# Mutations in an antibody Fv directed at a bacterial Smr domain-containing protein

The target is a bacterial Smr domain-containing protein. Its site combines a helical stretch, bearing both acidic and hydrophobic side chains, with neighbouring loops.

Target sequence: MNTFDPEEPIQIPIDGVLDLHTFSPKELPALLDDYIEACLQEGIRELRIIHGKGKGILRDRVRSLLSKHTSVESWSEAPLDAGGWGATLVRLRYTGVEGK

Starting Fv: VH: EVQLLESGGGLVQPGGSLRLSCAASGFTVSSYPMSWVRQAPGKGLEWVSSIGRSWYFIYYADSVKGRFTISRDNSKNTLYLQMNSLRAEDTAVYYCARDEETSPLYPRAMAVWGQGTTVTVSS VL: QAVLTQPASLSASPGASASLTCTLRSGLSVGNFNIYWYQQKPGSPPQYLLRYYSDSDKQQGSGVPSRFSGSKDASANAGILLISGLQSEDEADYYCMIVHGNLGVFGGGTKLTVL

Co-folded model of the target and the binder:
Amino acid sequence: MNTFDPEEPIQIPIDGVLDLHTFSPKELPALLDDYIEACLQEGIRELRIIHGKGKGILRDRVRSLLSKHTSVESWSEAPLDAGGWGATLVRLRYTGVEGK
Amino acid sequence: EVQLLESGGGLVQPGGSLRLSCAASGFTVSSYPMSWVRQAPGKGLEWVSSIGRSWYFIYYADSVKGRFTISRDNSKNTLYLQMNSLRAEDTAVYYCARDEETSPLYPRAMAVWGQGTTVTVSS
Amino acid sequence: QAVLTQPASLSASPGASASLTCTLRSGLSVGNFNIYWYQQKPGSPPQYLLRYYSDSDKQQGSGVPSRFSGSKDASANAGILLISGLQSEDEADYYCMIVHGNLGVFGGGTKLTVL
């Protein structure tokens, strides 16, 4: 147990997999922007966003935000071994890669 | 009209603590990534810490990791830097800075700066 | 080894051009980084000048004159800040910066003197 302020937020690993089940919908736009930025700075361009299979509300919100995001090249439903309709795969644009 | 105003600097003994504040006006602190940058007397700029739009993305320079904590209070529109276990080499002017309104592709384009607050660590 | 190396000082005449370099250490390739430039005058906070990644991916800071421009010299592994038509007000310290692994890194700075 560290000696930090007990209200300090838990840090999210920057490994290309973001699980949204524990976050509120109102946090989502800022969270996605920050996560995409962090991934690009680590050279990670293929993401898996886990939103769950439920009623599709979180999935639709995620996909709406991804469709508007200038750093997102494309997204698709994950294959069954990567979460199926409970996850979305994201391909990020390469910044600074001319001709690609 | 976008402004940042640092406060909380002063003279402190080695091993002591200070909390710096950065009051923001003209924008909402949670809408932009923000940073602390310091400058020792007669020396260059050193990046200290950054916080993302959300609290889940916080970064520290190796020189301060474990001793300094960046945070913000959205109800006060204020960024903080809690500095513990202070050392003589922490003596500097501390600036807070806000990133320019850009996409995630251009992090750390720190377009808005405060005037700085001076921290002196001396016995 | 420092991540970014800048010469400590540089002098140039009014009306001339100054070329300020920011060299990345071995193991880093300048082509992979946005190079950010800041100006600082005595007694004042830094001011953002510009970002350069490529000729098609760059940004001028708000209110920064077009005589300030960025480029890269791949053979020297360096970012370049070019200031043309030097004016006495350009006398200042200039810092380059990159983001490496989500950490900000500044160069040591160059003091530009306009004589």
């Amino acid at each position: 147990m560290n000696t930090f302020d007990p209200e300090e937020p838990i840090q999210i690993p920057i490994d290309g997999v973001l699980d949204l089940h524990t976050f509120s919908p109102k946090e989502l736009p800022a969270l996605l922007d920050d996560y995409i930025e962090a991934c690009l700075q680590e050279g990670i361009r293929e993401l898996r966003i886990i939103h769950g299979k439920g009623k599709g509300i979180l999935r639709d919100r995620v996909r709406s935000l991804l469709s508007k995001h200038t750093s997102v090249e494309s997204w698709s439903e994950a294959p069954l071994d990567a979460g199926g309709w409970g996850a979305t795969l994201v391909r990020l644009r390469y910044t600074g890669v001319e001709g690609k | 009209e976008v402004q940042l105003l640092e406060s909380g600097g002063g003279l402190v003994q080695p091993g002591g603590s200070l909390r710096l504040s950065c009051a923001a006006s003209g924008f909402t602190v949670s809408s932009y990534p923000m940073s602390w940058v310091r400058q020792a007397p007669g020396k260059g700029l050193e990046w200290v810490s950054s916080i993302g739009r959300s609290w889940y993305f916080i970064y520290y320079a190796d020189s301060v990791k474990g001793r300094f904590t960046i945070s913000r209070d959205n109800s006060k529109n204020t960024l903080y830097l809690q500095m513990n276990s202070l050392r003589a080499e922490d003596t500097a002017v501390y600036y807070c800075a806000r990133d320019e309104e850009t996409s995630p592709l251009y992090p750390r384009a720190m377009a808005v700066w405060g005037q700085g607050t001076t921290v002196t660590v001396s016995s | 080894q420092a991540v970014l190396t800048q010469p400590a000082s540089l002098s140039a005449s009014p009306g001339a051009s100054a070329s300020l370099t920011c060299t990345l250490r071995s193991g880093l390739s300048v082509g992979n980084f946005n190079i950010y430039w800041y100006q600082q005058k005595p007694g004042s906070p830094p001011q953002y000048l510009l970002r350069y990644y490529s000729d098609s991916d760059k940004q001028q800071g708000s209110g920064v004159p077009s005589r300030f421009s960025g480029s890269k010299d791949a053979s020297a592994n360096a970012g370049i800040l070019l200031i043309s038509g030097l004016q006495s007000e350009d006398e200042a310290d200039y810092y380059c910066m990159i983001v490496h692994g989500n950490l900000g890194v500044f160069g040591g700075g160059t003091k530009l003197t306009v004589l």

Numbering is sequential along each chain. Antibody residues are marked heavy or light, and all others belong to the target. The structures are predictions, and every change in binding is computed from them rather than measured. Each variant is compared with the working design, the best up to that point.

## Light N102Y

Light Asn102, in CDR-L3, rests against Ala38 and Gln41 and hydrogen-bonds to Glu42 and the Ala38 backbone. Following N102Y, the target is predicted to be bound far worse. The variant cannot be placed reliably, perhaps because a bulky ring cannot reproduce the short amide's bonds.

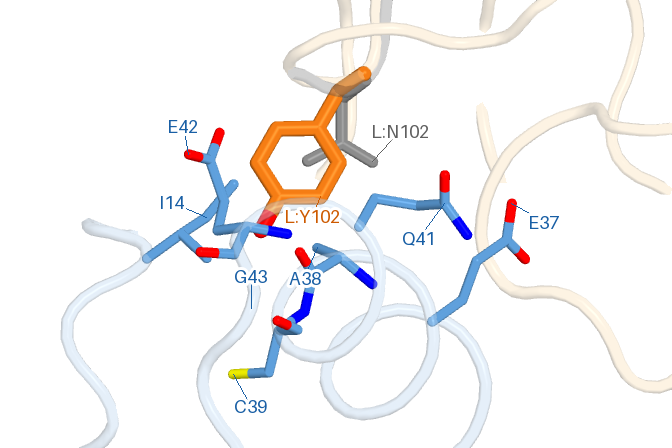
Light N102Y laid onto the earlier pose near Ala38, Gln41 and Glu42, with the old side chain gray, the new one orange and target residues blue. Dashes in these pictures mark polar contacts in a single prediction; a bond that most other predictions lack is treated as absent in the text.

## Heavy W55P

Heavy Trp55, in CDR-H2, touches Pro9 and bonds through its backbone to Gln11. For the W55P variant, predicted binding strength grows, and it becomes the working design. Proline keeps both contacts, and heavy Phe57 gains a backbone bond to Gln11. The constrained proline ring may steady the loop.

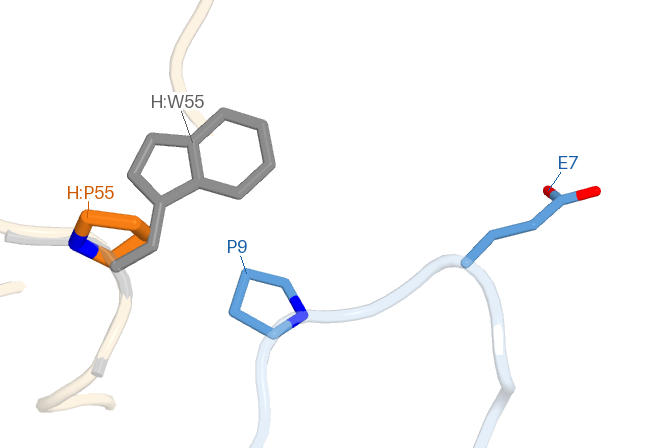
Heavy W55P beside Glu7 and Pro9.

## Heavy Y56L

Heavy Tyr56 lies against Pro9, Ile12, Phe23 and Glu27, hydrogen-bonding to Glu27 and the Ile12 backbone. Should Y56L be made, recognition is expected to deteriorate sharply. Leucine retains only packing with Ile12 and Phe23, the pose shifts, and neighbouring bonds disappear. The site probably rewards both tyrosine's reach and its hydroxyl.

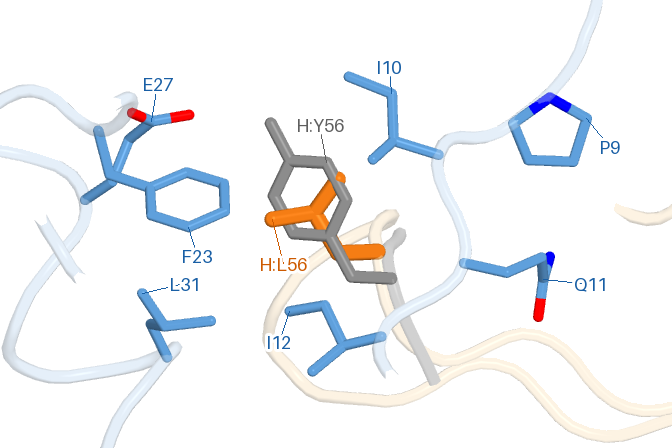
Heavy Y56L among Ile12, Phe23 and Glu27.

## Heavy Y59H + light N102T

Heavy Tyr59 grazes Ile14 and Ala38, while light Asn102 bonds to Ala38 and Glu42. For modelled binding, Y59H+N102T is strongly detrimental. No dependable pose emerges. Losing the asparagine's bonds is a plausible cause, but the two effects cannot be separated.

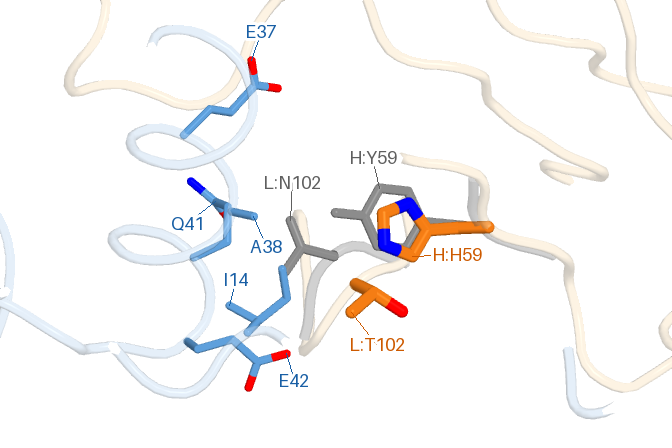
Heavy Y59H and light N102T laid onto the earlier pose near Ile14, Ala38 and Glu42.

## Heavy F57H

Heavy Phe57 sits among Ile12, Ile14, Leu31, Asp34 and Tyr35. By the model's reckoning, the F57H variant is a far weaker binder than the working design. Its placement is uncertain, and the polar imidazole probably suits this largely hydrophobic pocket poorly.

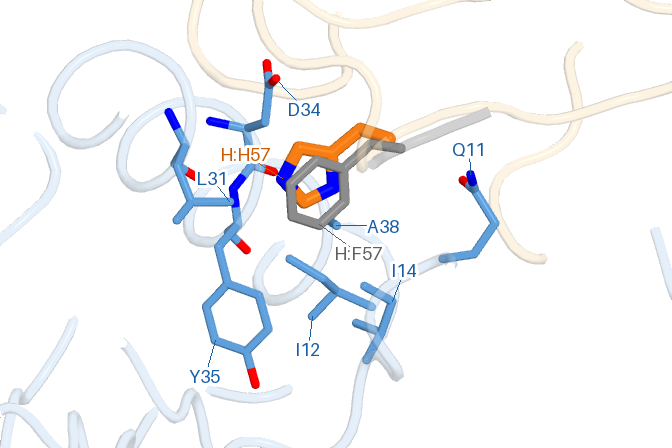
Heavy F57H laid onto the earlier pose among Ile12, Leu31 and Tyr35.

## Heavy F57Y

Besides occupying that pocket, heavy Phe57 bonds through its backbone to Gln11. Following F57Y, the target is predicted to be bound worse. Tyrosine reaches Ala38 but loses Leu31 and the Gln11 bond, and adjacent backbone bonds also break. Accommodating the hydroxyl may displace the loop.

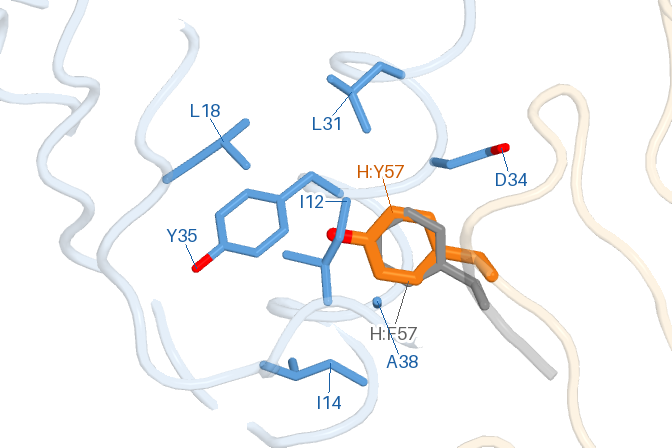
Heavy F57Y among Ile14, Leu31, Tyr35 and Ala38.

## Heavy L105I

Heavy Leu105, in CDR-H3, contacts Leu40 and Ser71. For the L105I variant, computed binding strength persists at about the same level, and leucine stays. Isoleucine only brushes Ser71, while light Asn32 gains contact with Glu98. Leucine's exact fit seems to matter little.

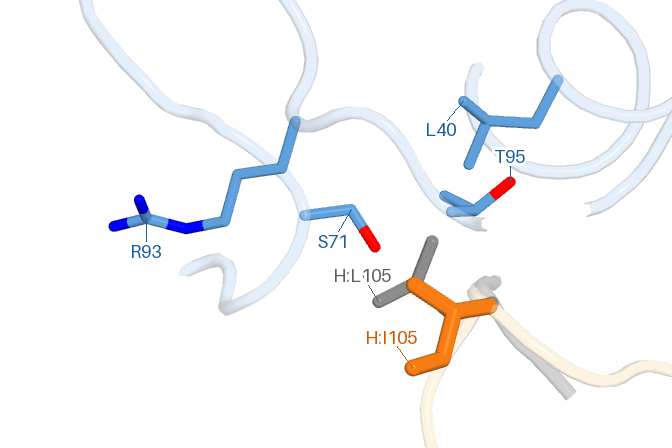
Heavy L105I near Leu40 and Ser71.

## Heavy G52I

Heavy Gly52, in CDR-H2, makes faint contact with Asp34. Should G52I be made, recognition is expected to deteriorate greatly. The model finds no convincing arrangement, which suggests too little room for a branched side chain beside the helix.

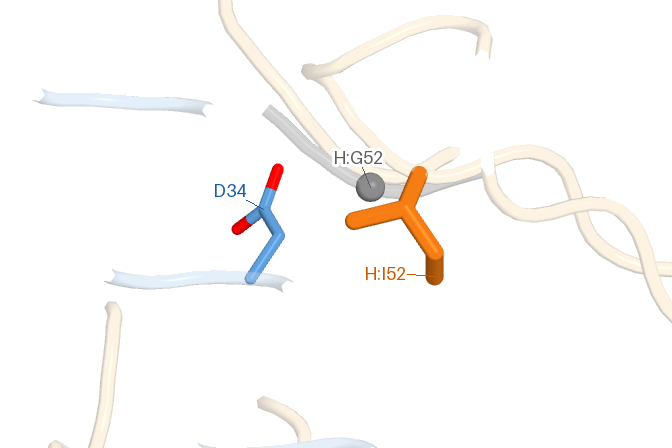
Heavy G52I laid onto the earlier pose beside Asp34.

## Heavy Y56W+P107Y

Heavy Tyr56 bonds to Glu27, and heavy Pro107 in CDR-H3 leans on Glu37 and Gln41. For predicted binding, Y56W+P107Y is detrimental. Tryptophan adds Leu31 but forfeits the Glu27 bond, the new tyrosine merely skims Glu37, and contacts with Gln11 are lost elsewhere. Either mutation could be responsible.

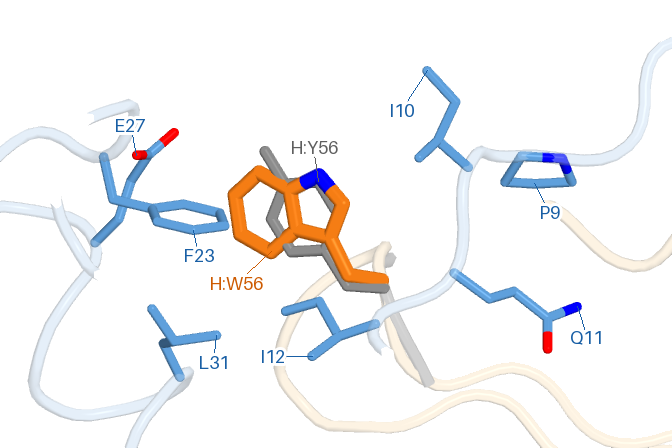
Heavy Y56W among Ile12, Phe23, Glu27 and Leu31.

## Heavy P104L

Heavy Pro104, in CDR-H3, meets Glu37 and His69. By the model's reckoning, the P104L variant is a much weaker binder. Leucine keeps His69 and trades Glu37 for Asp33, against which heavy Arg53 no longer packs. Proline may hold a loop shape that leaves room for CDR-H2.

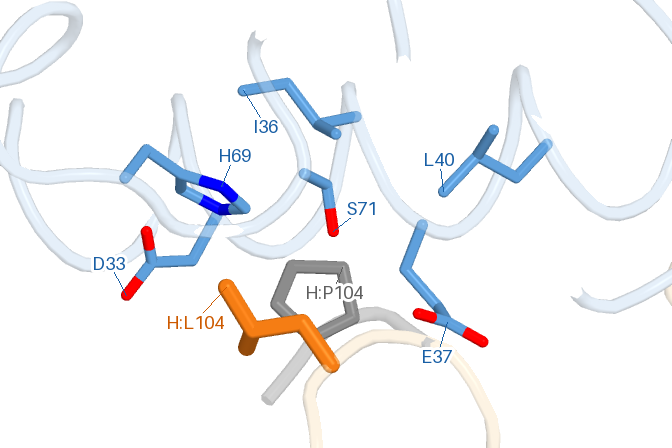
Heavy P104L near Asp33, Glu37 and His69.

## Heavy F57I

Heavy Phe57 spans Ile12 and Ile14 in the loop and Leu31, Asp34 and Tyr35 in the helix. Following F57I, the target is predicted to be bound better, and the mutation is carried forward. Isoleucine keeps only the helical contacts, and the pose shifts. Heavy Ser54 loses a hydrogen bond to Asp34 but settles against Ala30, Leu31 and Asp34. A smaller, still nonpolar side chain may let the loop approach the helix more closely.

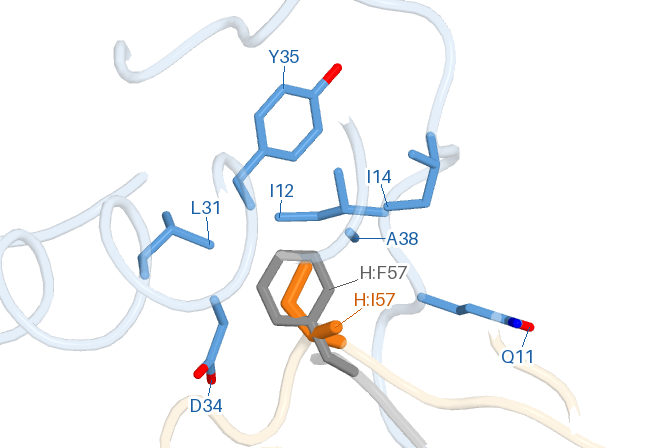
Heavy F57I among Leu31, Asp34 and Tyr35.

## Heavy Y59N

Heavy Tyr59, in CDR-H2, touches Ile14 and Ala38 only lightly. For the Y59N variant, predicted binding strength shrinks. Asparagine makes no lasting target contact, so the ring may usefully cover this hydrophobic rim.

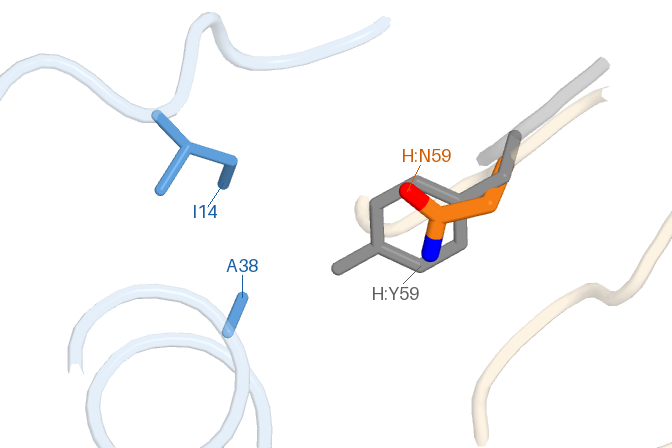
Heavy Y59N near Ile14 and Ala38.

## Heavy G52S+P107D

Heavy Gly52 and heavy Pro107 now lie just within reach of Asp34 and Glu37, respectively. Should G52S+P107D be made, recognition is expected to deteriorate severely. Serine presses on Asp34, aspartate finds no stable partner, and heavy Ile57 exchanges Leu31 for Ile14. Crowding, repulsion from the acidic helix, or both could contribute.

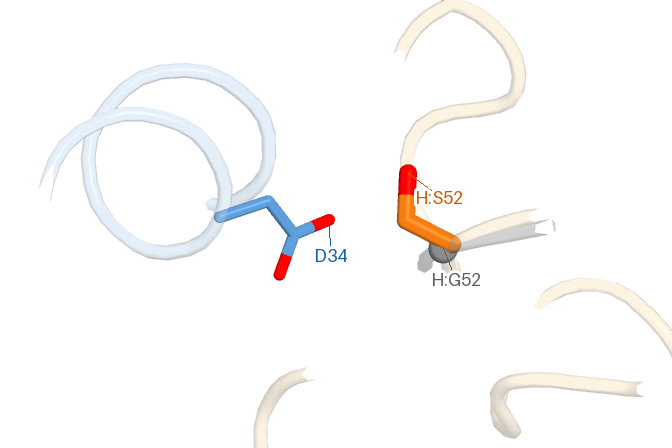
Heavy G52S beside Asp34.

## Heavy L105R + light G101K

Heavy Leu105 now grazes Glu37, as light Gly101 in CDR-L3 does Gln41 and Glu42. For modelled binding, L105R+G101K is beneficial, and both mutations join the working design. The contacts do not explain this: lysine's remain marginal, arginine approaches the like-charged Lys100, and heavy Arg53 loses its salt bridge to Asp34. General attraction to an acidic surface is possible, but neither mutation can be credited alone.

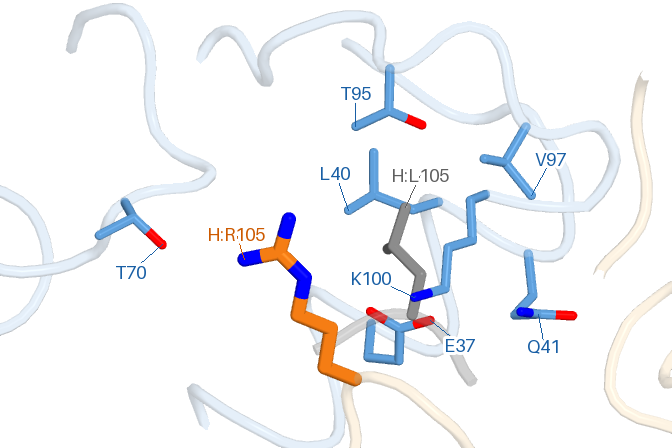
Heavy L105R near Glu37, Leu40 and Lys100.

## Light V99Y

Light Val99, in CDR-L3, has slight contact with Gln41. By the model's reckoning, the V99Y variant is a weaker binder. Tyrosine brushes Gln41, Glu98 and Gly99. Salt bridges form elsewhere, but heavy Arg53 and heavy Pro104 lose packing on the helix, suggesting that the larger ring disturbs the fit.

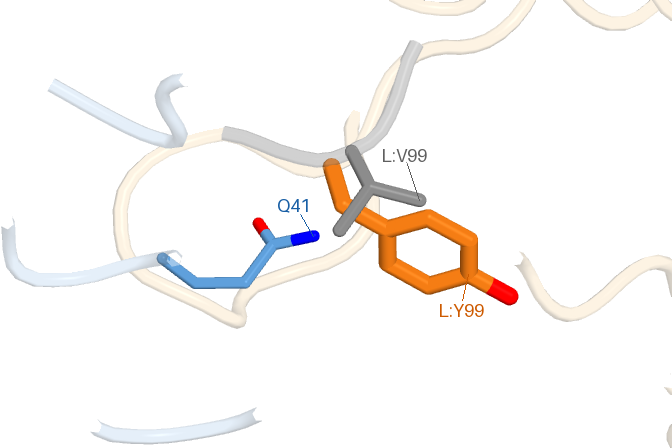
Light V99Y beside Gln41.

## Heavy Y56I + light N32L

Heavy Tyr56 contacts Ile10, Ile12 and Phe23 and bonds to Glu27, while light Asn32 in CDR-L1 pairs backbones with Glu98. Following Y56I+N32L, the target is predicted to be bound worse. Isoleucine keeps the hydrophobic contacts and adds Leu31 but loses Glu27, and leucine meets Glu98 without bonding. Either missing hydrogen bond might account for the decline.

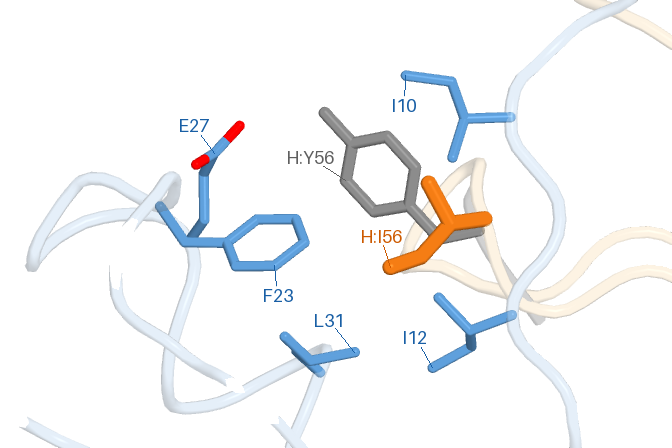
Heavy Y56I among Ile12, Phe23, Glu27 and Leu31.

## The resulting design

The best design carries heavy W55P+F57I+L105R and light G101K, and is predicted to bind far better than the start.

Final Fv: VH: EVQLLESGGGLVQPGGSLRLSCAASGFTVSSYPMSWVRQAPGKGLEWVSSIGRSPYIIYYADSVKGRFTISRDNSKNTLYLQMNSLRAEDTAVYYCARDEETSPRYPRAMAVWGQGTTVTVSS VL: QAVLTQPASLSASPGASASLTCTLRSGLSVGNFNIYWYQQKPGSPPQYLLRYYSDSDKQQGSGVPSRFSGSKDASANAGILLISGLQSEDEADYYCMIVHKNLGVFGGGTKLTVL

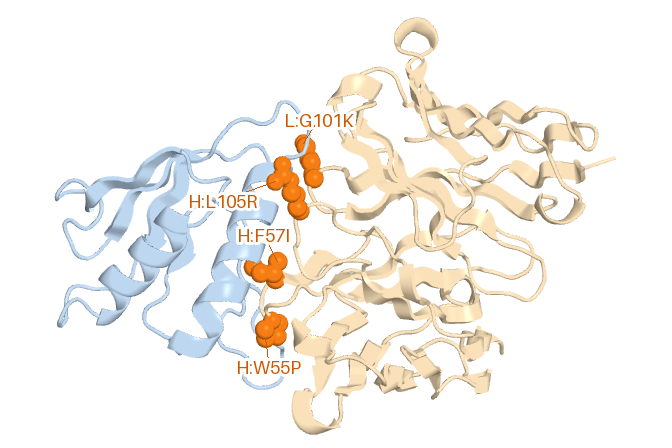
The final complex, with the target pale blue, the binder pale orange and side chains that differ from the start as orange spheres.

## What the predictions favor

The predictions favor an interface centred on CDR-H2. Heavy position 56 suits tyrosine, which covers Ile12 and Phe23 while bonding to Glu27. Heavy 57 suits a compact hydrophobe against Leu31 and Tyr35, and heavy 55 does better with proline than tryptophan. Heavy Arg53, heavy Ser54 and heavy Pro104 hold the helix around Asp33 and Asp34, while the small amide of light Asn102 engages Ala38 and Glu42. Positive residues at heavy 105 and light 101 are favored as a pair.

The predictions argue against polar rings at heavy 57, added bulk at heavy 52, light 99 or light 102, and replacing heavy Tyr56, heavy Tyr59 or heavy Pro104. Negative charge facing the helix is also suspect, although it appears only in a paired mutation.